Mutational analysis of a minibinder designed against a GNAT acetyltransferase

The target was a GNAT superfamily N-acetyltransferase from Micromonosporaceae.

Target sequence: MNGSSTPRPRRATLDDVRSVVYLLELMHDENATARDTGPEDAALLAEILAQTGRELLVIEDPDGRVAGTVDVVITRNLSRNRSPWAIVENLVVRPEERGRGYGRALMEEAARIATAAGCYKIQLVSNNARREAHGLYRSLGFNADVSGFRRYLSPVRHY

Starting binder sequence: SDEKLRDAIKKLERILKEGGDPEMIVAVAEVLAKQVKKVEDKENVKEFANRLIRIMESVAKEHPDLKKSAEEIIAFLREVKKEKLAQ

Predicted structure:
Amino acid sequence: MNGSSTPRPRRATLDDVRSVVYLLELMHDENATARDTGPEDAALLAEILAQTGRELLVIEDPDGRVAGTVDVVITRNLSRNRSPWAIVENLVVRPEERGRGYGRALMEEAARIATAAGCYKIQLVSNNARREAHGLYRSLGFNADVSGFRRYLSPVRHY
Amino acid sequence: SDEKLRDAIKKLERILKEGGDPEMIVAVAEVLAKQVKKVEDKENVKEFANRLIRIMESVAKEHPDLKKSAEEIIAFLREVKKEKLAQ
Repeated sequence: MNGSSTPRPRRATLDDVRSVVYLLELMHDENATARDTGPEDAALLAEILAQTGRELLVIEDPDGRVAGTVDVVITRNLSRNRSPWAIVENLVVRPEERGRGYGRALMEEAARIATAAGCYKIQLVSNNARREAHGLYRSLGFNADVSGFRRYLSPVRHY
Repeated sequence: SDEKLRDAIKKLERILKEGGDPEMIVAVAEVLAKQVKKVEDKENVKEFANRLIRIMESVAKEHPDLKKSAEEIIAFLREVKKEKLAQ
């Protein structure tokens, strides 16, 4: 197997429901195991895939397994000469696949999509404890020169 | 976009052909059917609705326990066609 090149991310499809759910659970619990997904998961993914301005991306490893995902939301805007902005959420790579450039590739594709849509910025909020991810974001041109404020409105299980 | 919806319908057709879970097929089809209501292009409305109706007809034929659910989606899609193609 040749591990020297990083594949290009693609948009998720309905075939990816189990992999995406698993990756999202790993983001909150590194010991998560893949669970069976059912009709409710598939219906929600179908809704997400149909959302205007929503781009759910996945990246495959050389064996064709889904190794990581990122979610991109492009929001229409009446400001900035009506230029939209992009918000990134849920960047996660399987722990055993880290260090292979997948996170960078996902973020680069998110930025390319946002740029093509005319976005004047792409933004995210990251937990202060995620220092390795912060290094990636800075290397991609993100800066942290503004304050982020977050309020939790209800208890929500993270899986 | 219409292309995202077309791609989703194509995937659902493949899942049906491969013997996928009929409950999942109905659940997804219901979501996609509601998205057809948002389509502006009349030819795309016709195409998307007809493809989803054919999927639901197959489910109703092969899975009696889901026949009622499938027929409800078919009725919804026929009403969407009526409304959108009359505009």

All structures and binding effects described here were computed, and none was measured.

(1) Per the model, A29G + K37A probably left recognition of the target about where it was. Both mutations shortened side chains in binder helix 2. Neither the starting binder nor the mutant could be placed reliably on the target, so there were no contacts to compare. The starting sequence remained the working design.

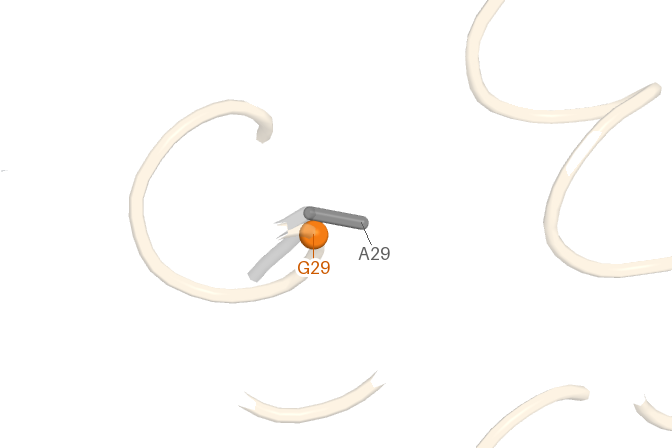
Close-up of A29G, with no target residue near enough to draw; in all close-ups the old side chain is gray, the new one orange and target residues blue. These views use one predicted model apiece and draw its polar contacts as dashes; the text counts only contacts that most of the models share.

(2) With M24E in place, predicted binding was weaker than for the working design. The mutation replaced a flexible, nonpolar side chain in helix 2 with a carboxylate. The binding mode remained uncertain, so a dislike of negative charge here could only be suspected. M24 was retained.

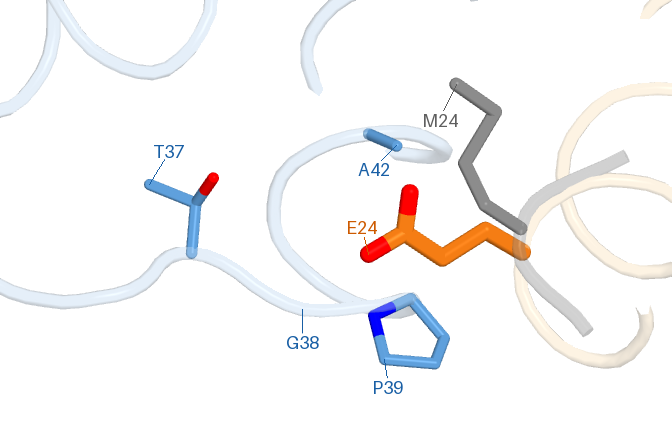
Close-up of M24E with target T37, G38, P39 and A42.

(3) For K11M + A27G, the model indicated impaired binding. The pair removed a positive charge from helix 1 and put glycine, which tends to destabilize helices, into helix 2. Without a dependable complex, the loss could not be traced to either mutation, and both were discarded.

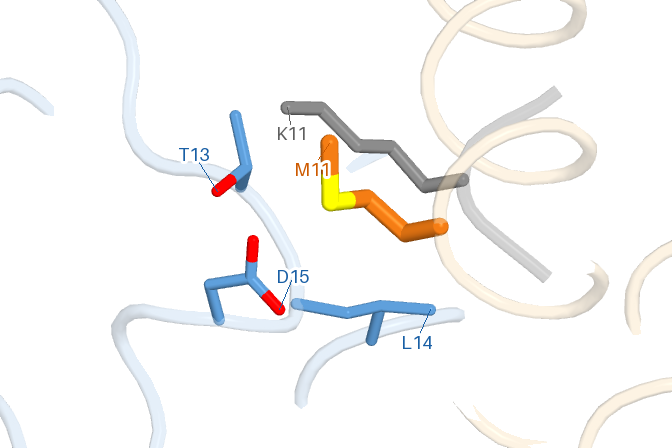
Close-up of K11M with target T13, L14 and D15.

(4) With K4R + M24I, the binder likely ranked above the working design. A defined binding mode now emerged. In helix 1, R4 formed a salt bridge with target E55 and lay against target R11, despite their like charges. In helix 2, I24 rested on target G38 and P39, a small, uncharged surface suited to a compact hydrophobic group. Either mutation might have driven the gain, and the double mutant became the working design.

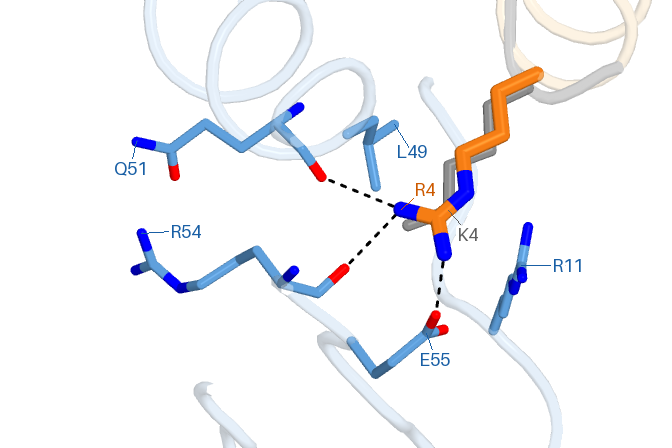
Close-up of K4R with target R11, L49, Q51, R54 and E55.

(5) A8V was predicted to bind far better. Alanine at this helix 1 position had only grazed target L14, whereas valine packed against target L14, A46 and L49. The added methyl groups presumably filled a hydrophobic space that alanine had left open. Elsewhere, binder S1 gained a backbone hydrogen bond to target T52, binder R4 reached target A50 and binder K11 met target L14, while binder V31 and Q35 lost contact with target A46 and A50, respectively. This large gain belonged to a single mutation, which was carried forward.

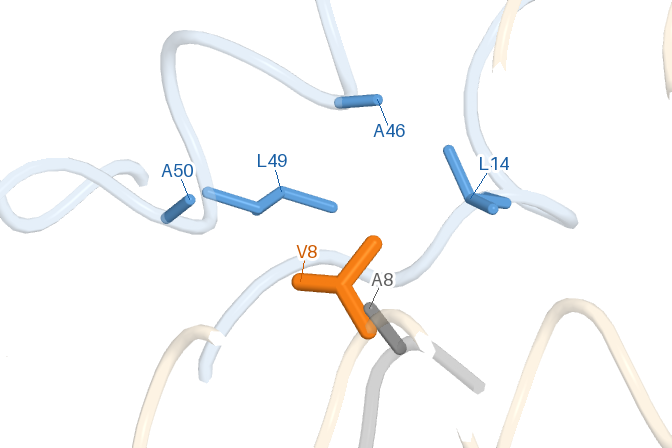
Close-up of A8V with target L14, A46, L49 and A50.

(6) According to the model, R4K + L16H + V36T + E62N probably enhanced recognition. Lysine preserved the arginine's salt bridge to target E55 and its hydrogen bonds to the backbone of target Q51 and R54. It gave up packing on target R11 and A50, but also avoided the close approach to the positive charge of R11. The other mutated positions made no lasting target contact before or after, and binder V31 regained target A46. Relief of repulsion may have contributed, although the mutations were not separated. All four entered the working design.

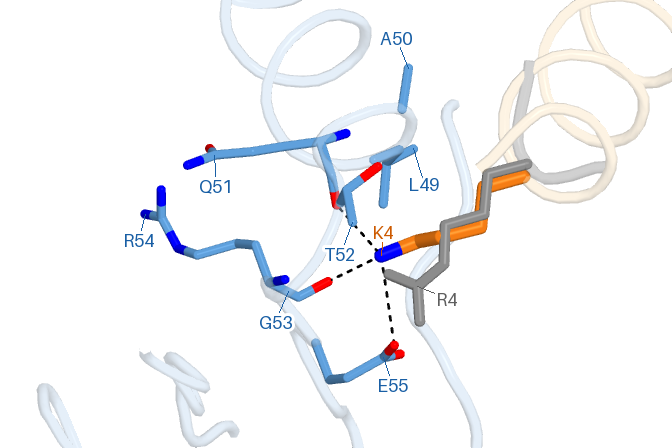
Close-up of R4K with target L49 through E55.

(7) With L5V + V8I + K11S + A86S, computed binding was stronger than for the working design. Binder I8 kept target L14 and L49 and exchanged A46 for A50. Binder S11 still touched target L14, but lacked the lysine's packing on target T13 and D15 and its salt bridge to D15. Binder R14 took over that salt bridge, while binder L12 gained target L14 and binder K4 gained target A50. V5 lost the leucine's marginal contact with target A50, the hydrogen bond from binder S1 disappeared, and position 86 stayed out of the interface. Helix 1 seemed to have settled into a better fit around target L14, and the whole set was adopted.

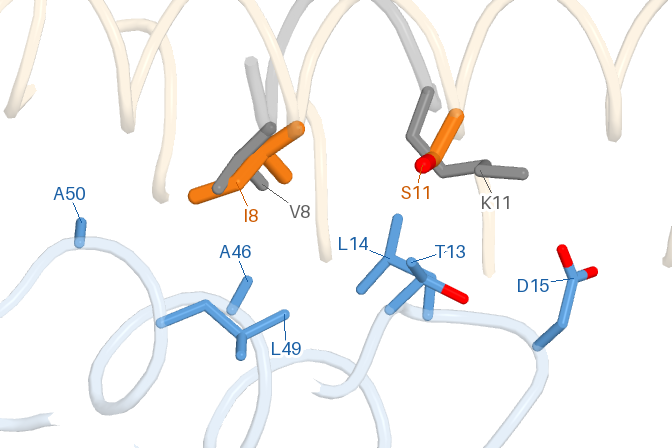
Close-up of V8I + K11S with target T13, L14, D15, A46, L49 and A50.

(8) For A27L, the prediction was impaired binding. Leucine at this helix 2 position packed on target P39, just as alanine had. Binder E23 also came against P39, but binder I24 lost target G38. The larger side chain thus found no new partner and may have displaced this end of the helix. Alanine was kept.

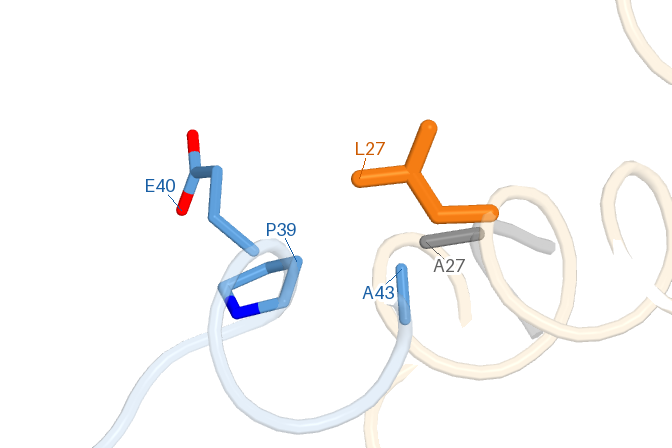
Close-up of A27L with target P39, E40 and A43.

(9) Carrying K4R + T36I + S58K + K67A, the binder likely ranked alongside the working design. R4 maintained the lysine's interactions and added packing on target Q51 and a hydrogen bond to the backbone of target L49, but again approached target R11. These effects may have offset each other. The remaining mutations, in helices 2, 3 and 4, lay outside the interface. Either basic residue appeared workable at position 4, and the working design was unchanged.

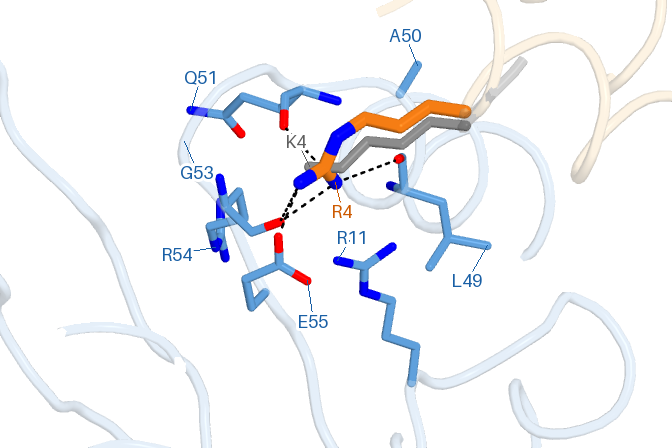
Close-up of K4R with target R11, L49, A50, Q51, G53, R54 and E55.

(10) L12F + I24Y was judged a worse binder by the model. Binder F12 packed on target L14 as leucine had. Y24 extended the contact with target G38 and P39 to T37 and A42, and hydrogen-bonded to the backbone of T37 and G38. In helix 1, binder I15 gained target D15, but binder K4 lost its packing on target A50 and binder S11 lost target L14. The aromatic rings may have made local contacts at the expense of the overall fit. Neither was kept.

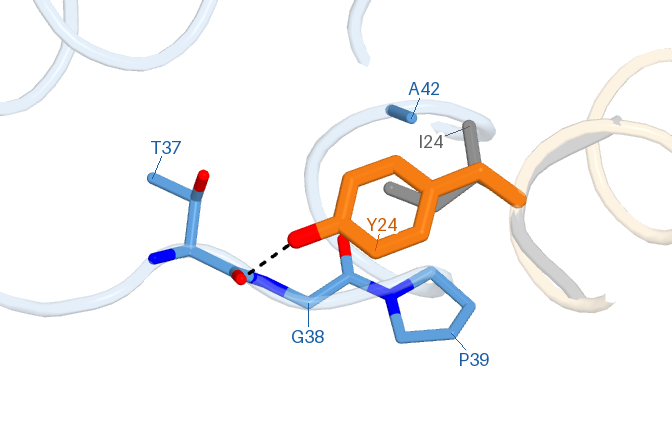
Close-up of I24Y with target T37, G38, P39 and A42.

(11) Per the model, K4Y + I8F + L12P + A27V probably impaired recognition severely. No reliable binding mode remained. The mutations removed the charge paired with target E55, put a bulky ring where I8 had fitted among target L14, L49 and A50, introduced proline into helix 1 and enlarged the residue facing target P39. Any of these could have been damaging, and the mutant was set aside.

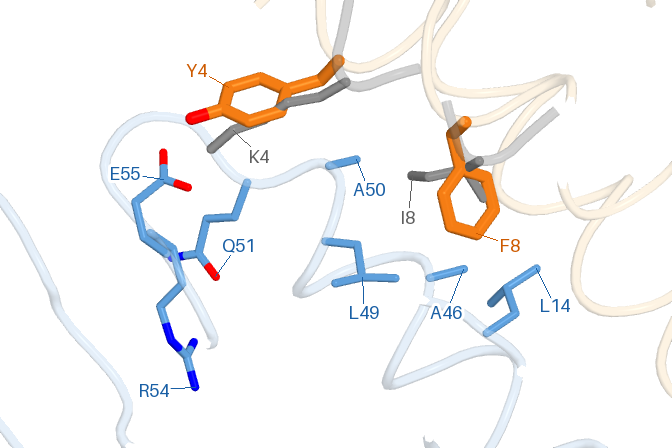
Close-up of K4Y + I8F, laid onto the earlier design's pose, with target L14, A46, L49, A50, Q51, R54 and E55.

(12) With S86A, predicted binding was about the same as for the working design. Neither residue at this position near the end of helix 4 engaged the target, consistent with the lack of effect. The reversion also suggested that A86S had contributed little to mutant 7. Serine stayed.

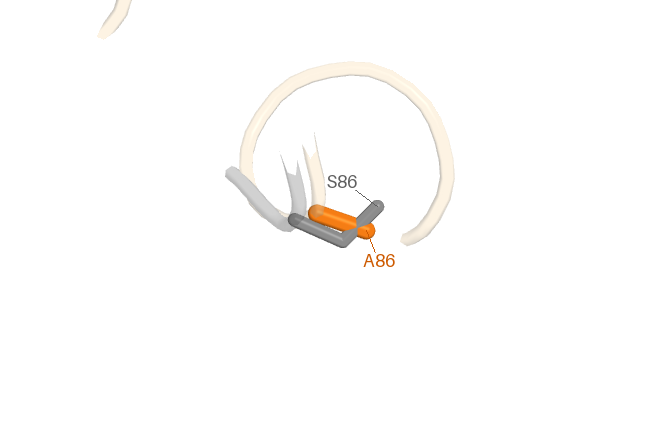
Close-up of S86A, with no target residue near enough to draw.

(13) For S11V + V28F, the model gave greatly impaired binding. Binder S11 and V28 had both touched target L14, with V28 also contacting target A42, and the mutant could no longer be positioned with confidence. Crowding by phenylalanine was a plausible cause, particularly since position 11 had earlier accommodated lysine, but an effect of the branched valine could not be excluded. Both mutations were dropped.

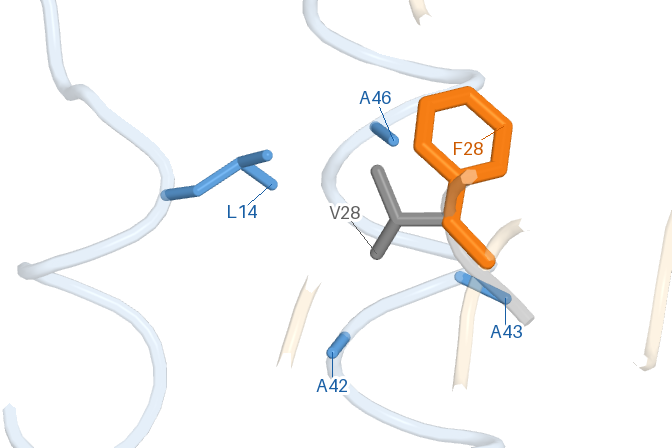
Close-up of V28F with target L14, A42, A43 and A46.

(14) With R14Q + V28I + V31G + Q35R, the binder likely ranked far below the working design. Its placement on the target became uncertain. Glutamine at binder position 14 could not form the salt bridge to target D15, and glycine removed the side chain with which V31 had covered target A43, A46 and E47. The other mutations enlarged residues facing target L14, A42 and A50. The individual costs were unresolved, and none of the mutations was retained.

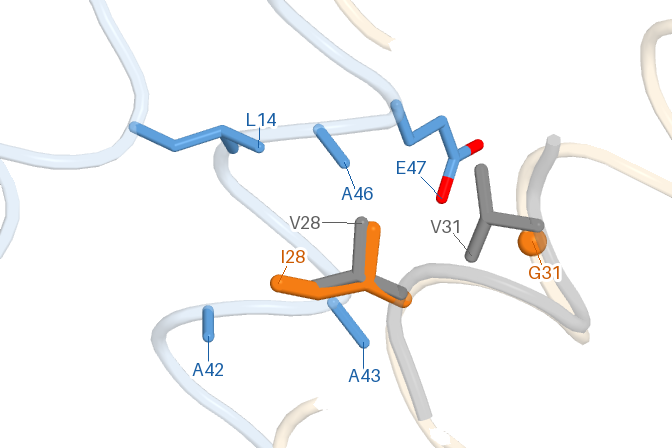
Close-up of V28I + V31G with target L14, A42, A43, A46 and E47.

(15) S11L + R14K + V28P + V31F was likewise predicted to be far worse. Again, no convincing complex formed. R14K conserved the charge that had paired with target D15, but proline at binder position 28 probably distorted helix 2. Leucine and phenylalanine also added bulk where binder S11 had met target L14 and binder V31 had lain on the alanine-rich target helix. The working design stood.

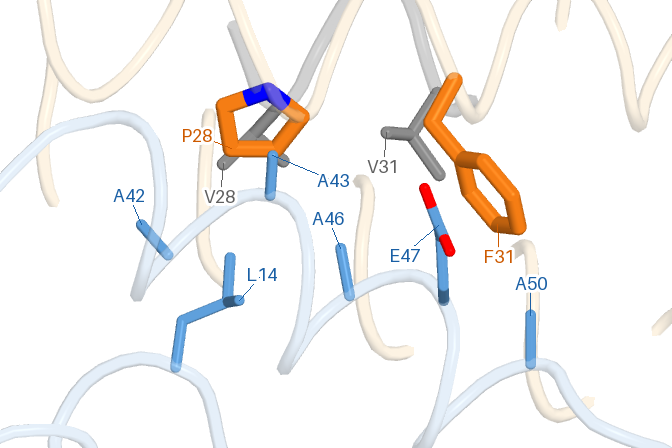
Close-up of V31F + V28P, laid onto the earlier design's pose, with target L14, A42, A43, A46, E47 and A50.

(16) In the model, K4R + I8G + E23H + Q35H probably weakened recognition. Binder G8 only brushed target L14 and lost L49 and A50, and binder L12 also left L14. R4 kept the lysine's contacts while nearing target R11, and H23, like the glutamate, hardly reached target P39. H35 held target A50 and added packing and a hydrogen bond with target E47, while binder I24 and V28 gained target A42 and A46, respectively. These additions apparently could not compensate for emptying position 8, a reading consistent with mutant 5. The mutant was not adopted.

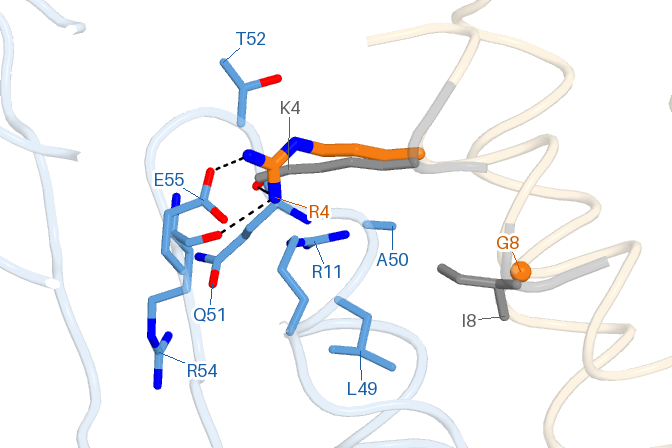
Close-up of K4R + I8G with target R11, L49, A50, Q51, T52, R54 and E55.

(17) With K4Y + L12Y + R14G + Q35R, computed binding was much weaker than for the working design. Y4 packed on target R11 and hydrogen-bonded to the backbone of target L49, but lost the lysine's links to target A50, Q51, R54 and E55. Binder G14 no longer reached target D15, and binder Y12 made only glancing contact with target L14. R35 still packed on target A50, and binder V28 gained target A46. Losing the salt bridges to both E55 and D15 probably accounted for much of the decline, and the mutations were rejected.

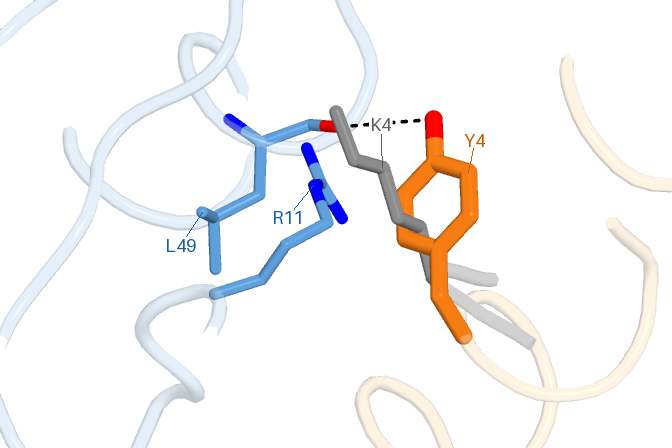
Close-up of K4Y, with the old binder laid onto the new pose, showing target R11 and L49.

The best design overall was mutant 7, which was predicted to bind far better than the starting sequence and had a confidently modelled interface. Its net mutations were L5V + A8I + K11S + L16H + M24I + V36T + E62N + A86S.

Final binder sequence: SDEKVRDIIKSLERIHKEGGDPEIIVAVAEVLAKQTKKVEDKENVKEFANRLIRIMESVAKNHPDLKKSAEEIIAFLREVKKEKLSQ

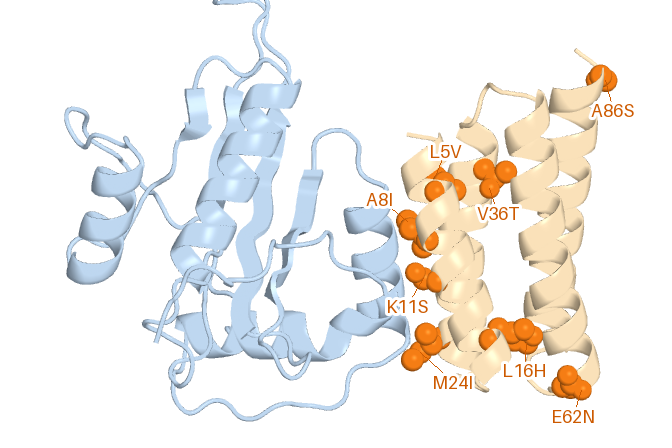
The whole final complex, with the target in pale blue, the binder in pale orange and side chains that differ from the start as orange spheres.

The predictions favored a binder that covered target L14 and the neighboring alanine-rich helix with compact, mostly aliphatic side chains from helices 1 and 2. The clearest preference was for valine or isoleucine at binder position 8, against target L14 and L49. Binder S11, L12, I15 and V28 completed the packing around L14. Along helix 2, binder I24 and the small A27 met target P39, V28 met target A42, V31 lay on target A43, A46 and E47, and Q35 reached target A50. Positive charges flanked this core: lysine or arginine at binder position 4 engaged target E55 and the backbone of Q51 and R54, and binder R14 paired with target D15.

The predictions disfavored glutamate at binder position 24 and leucine at position 27, each tested alone. They also disfavored mutants that placed aromatic rings in the interface, put proline or glycine at helical contact positions, or removed the flanking charges, although those changes were only tested in combination.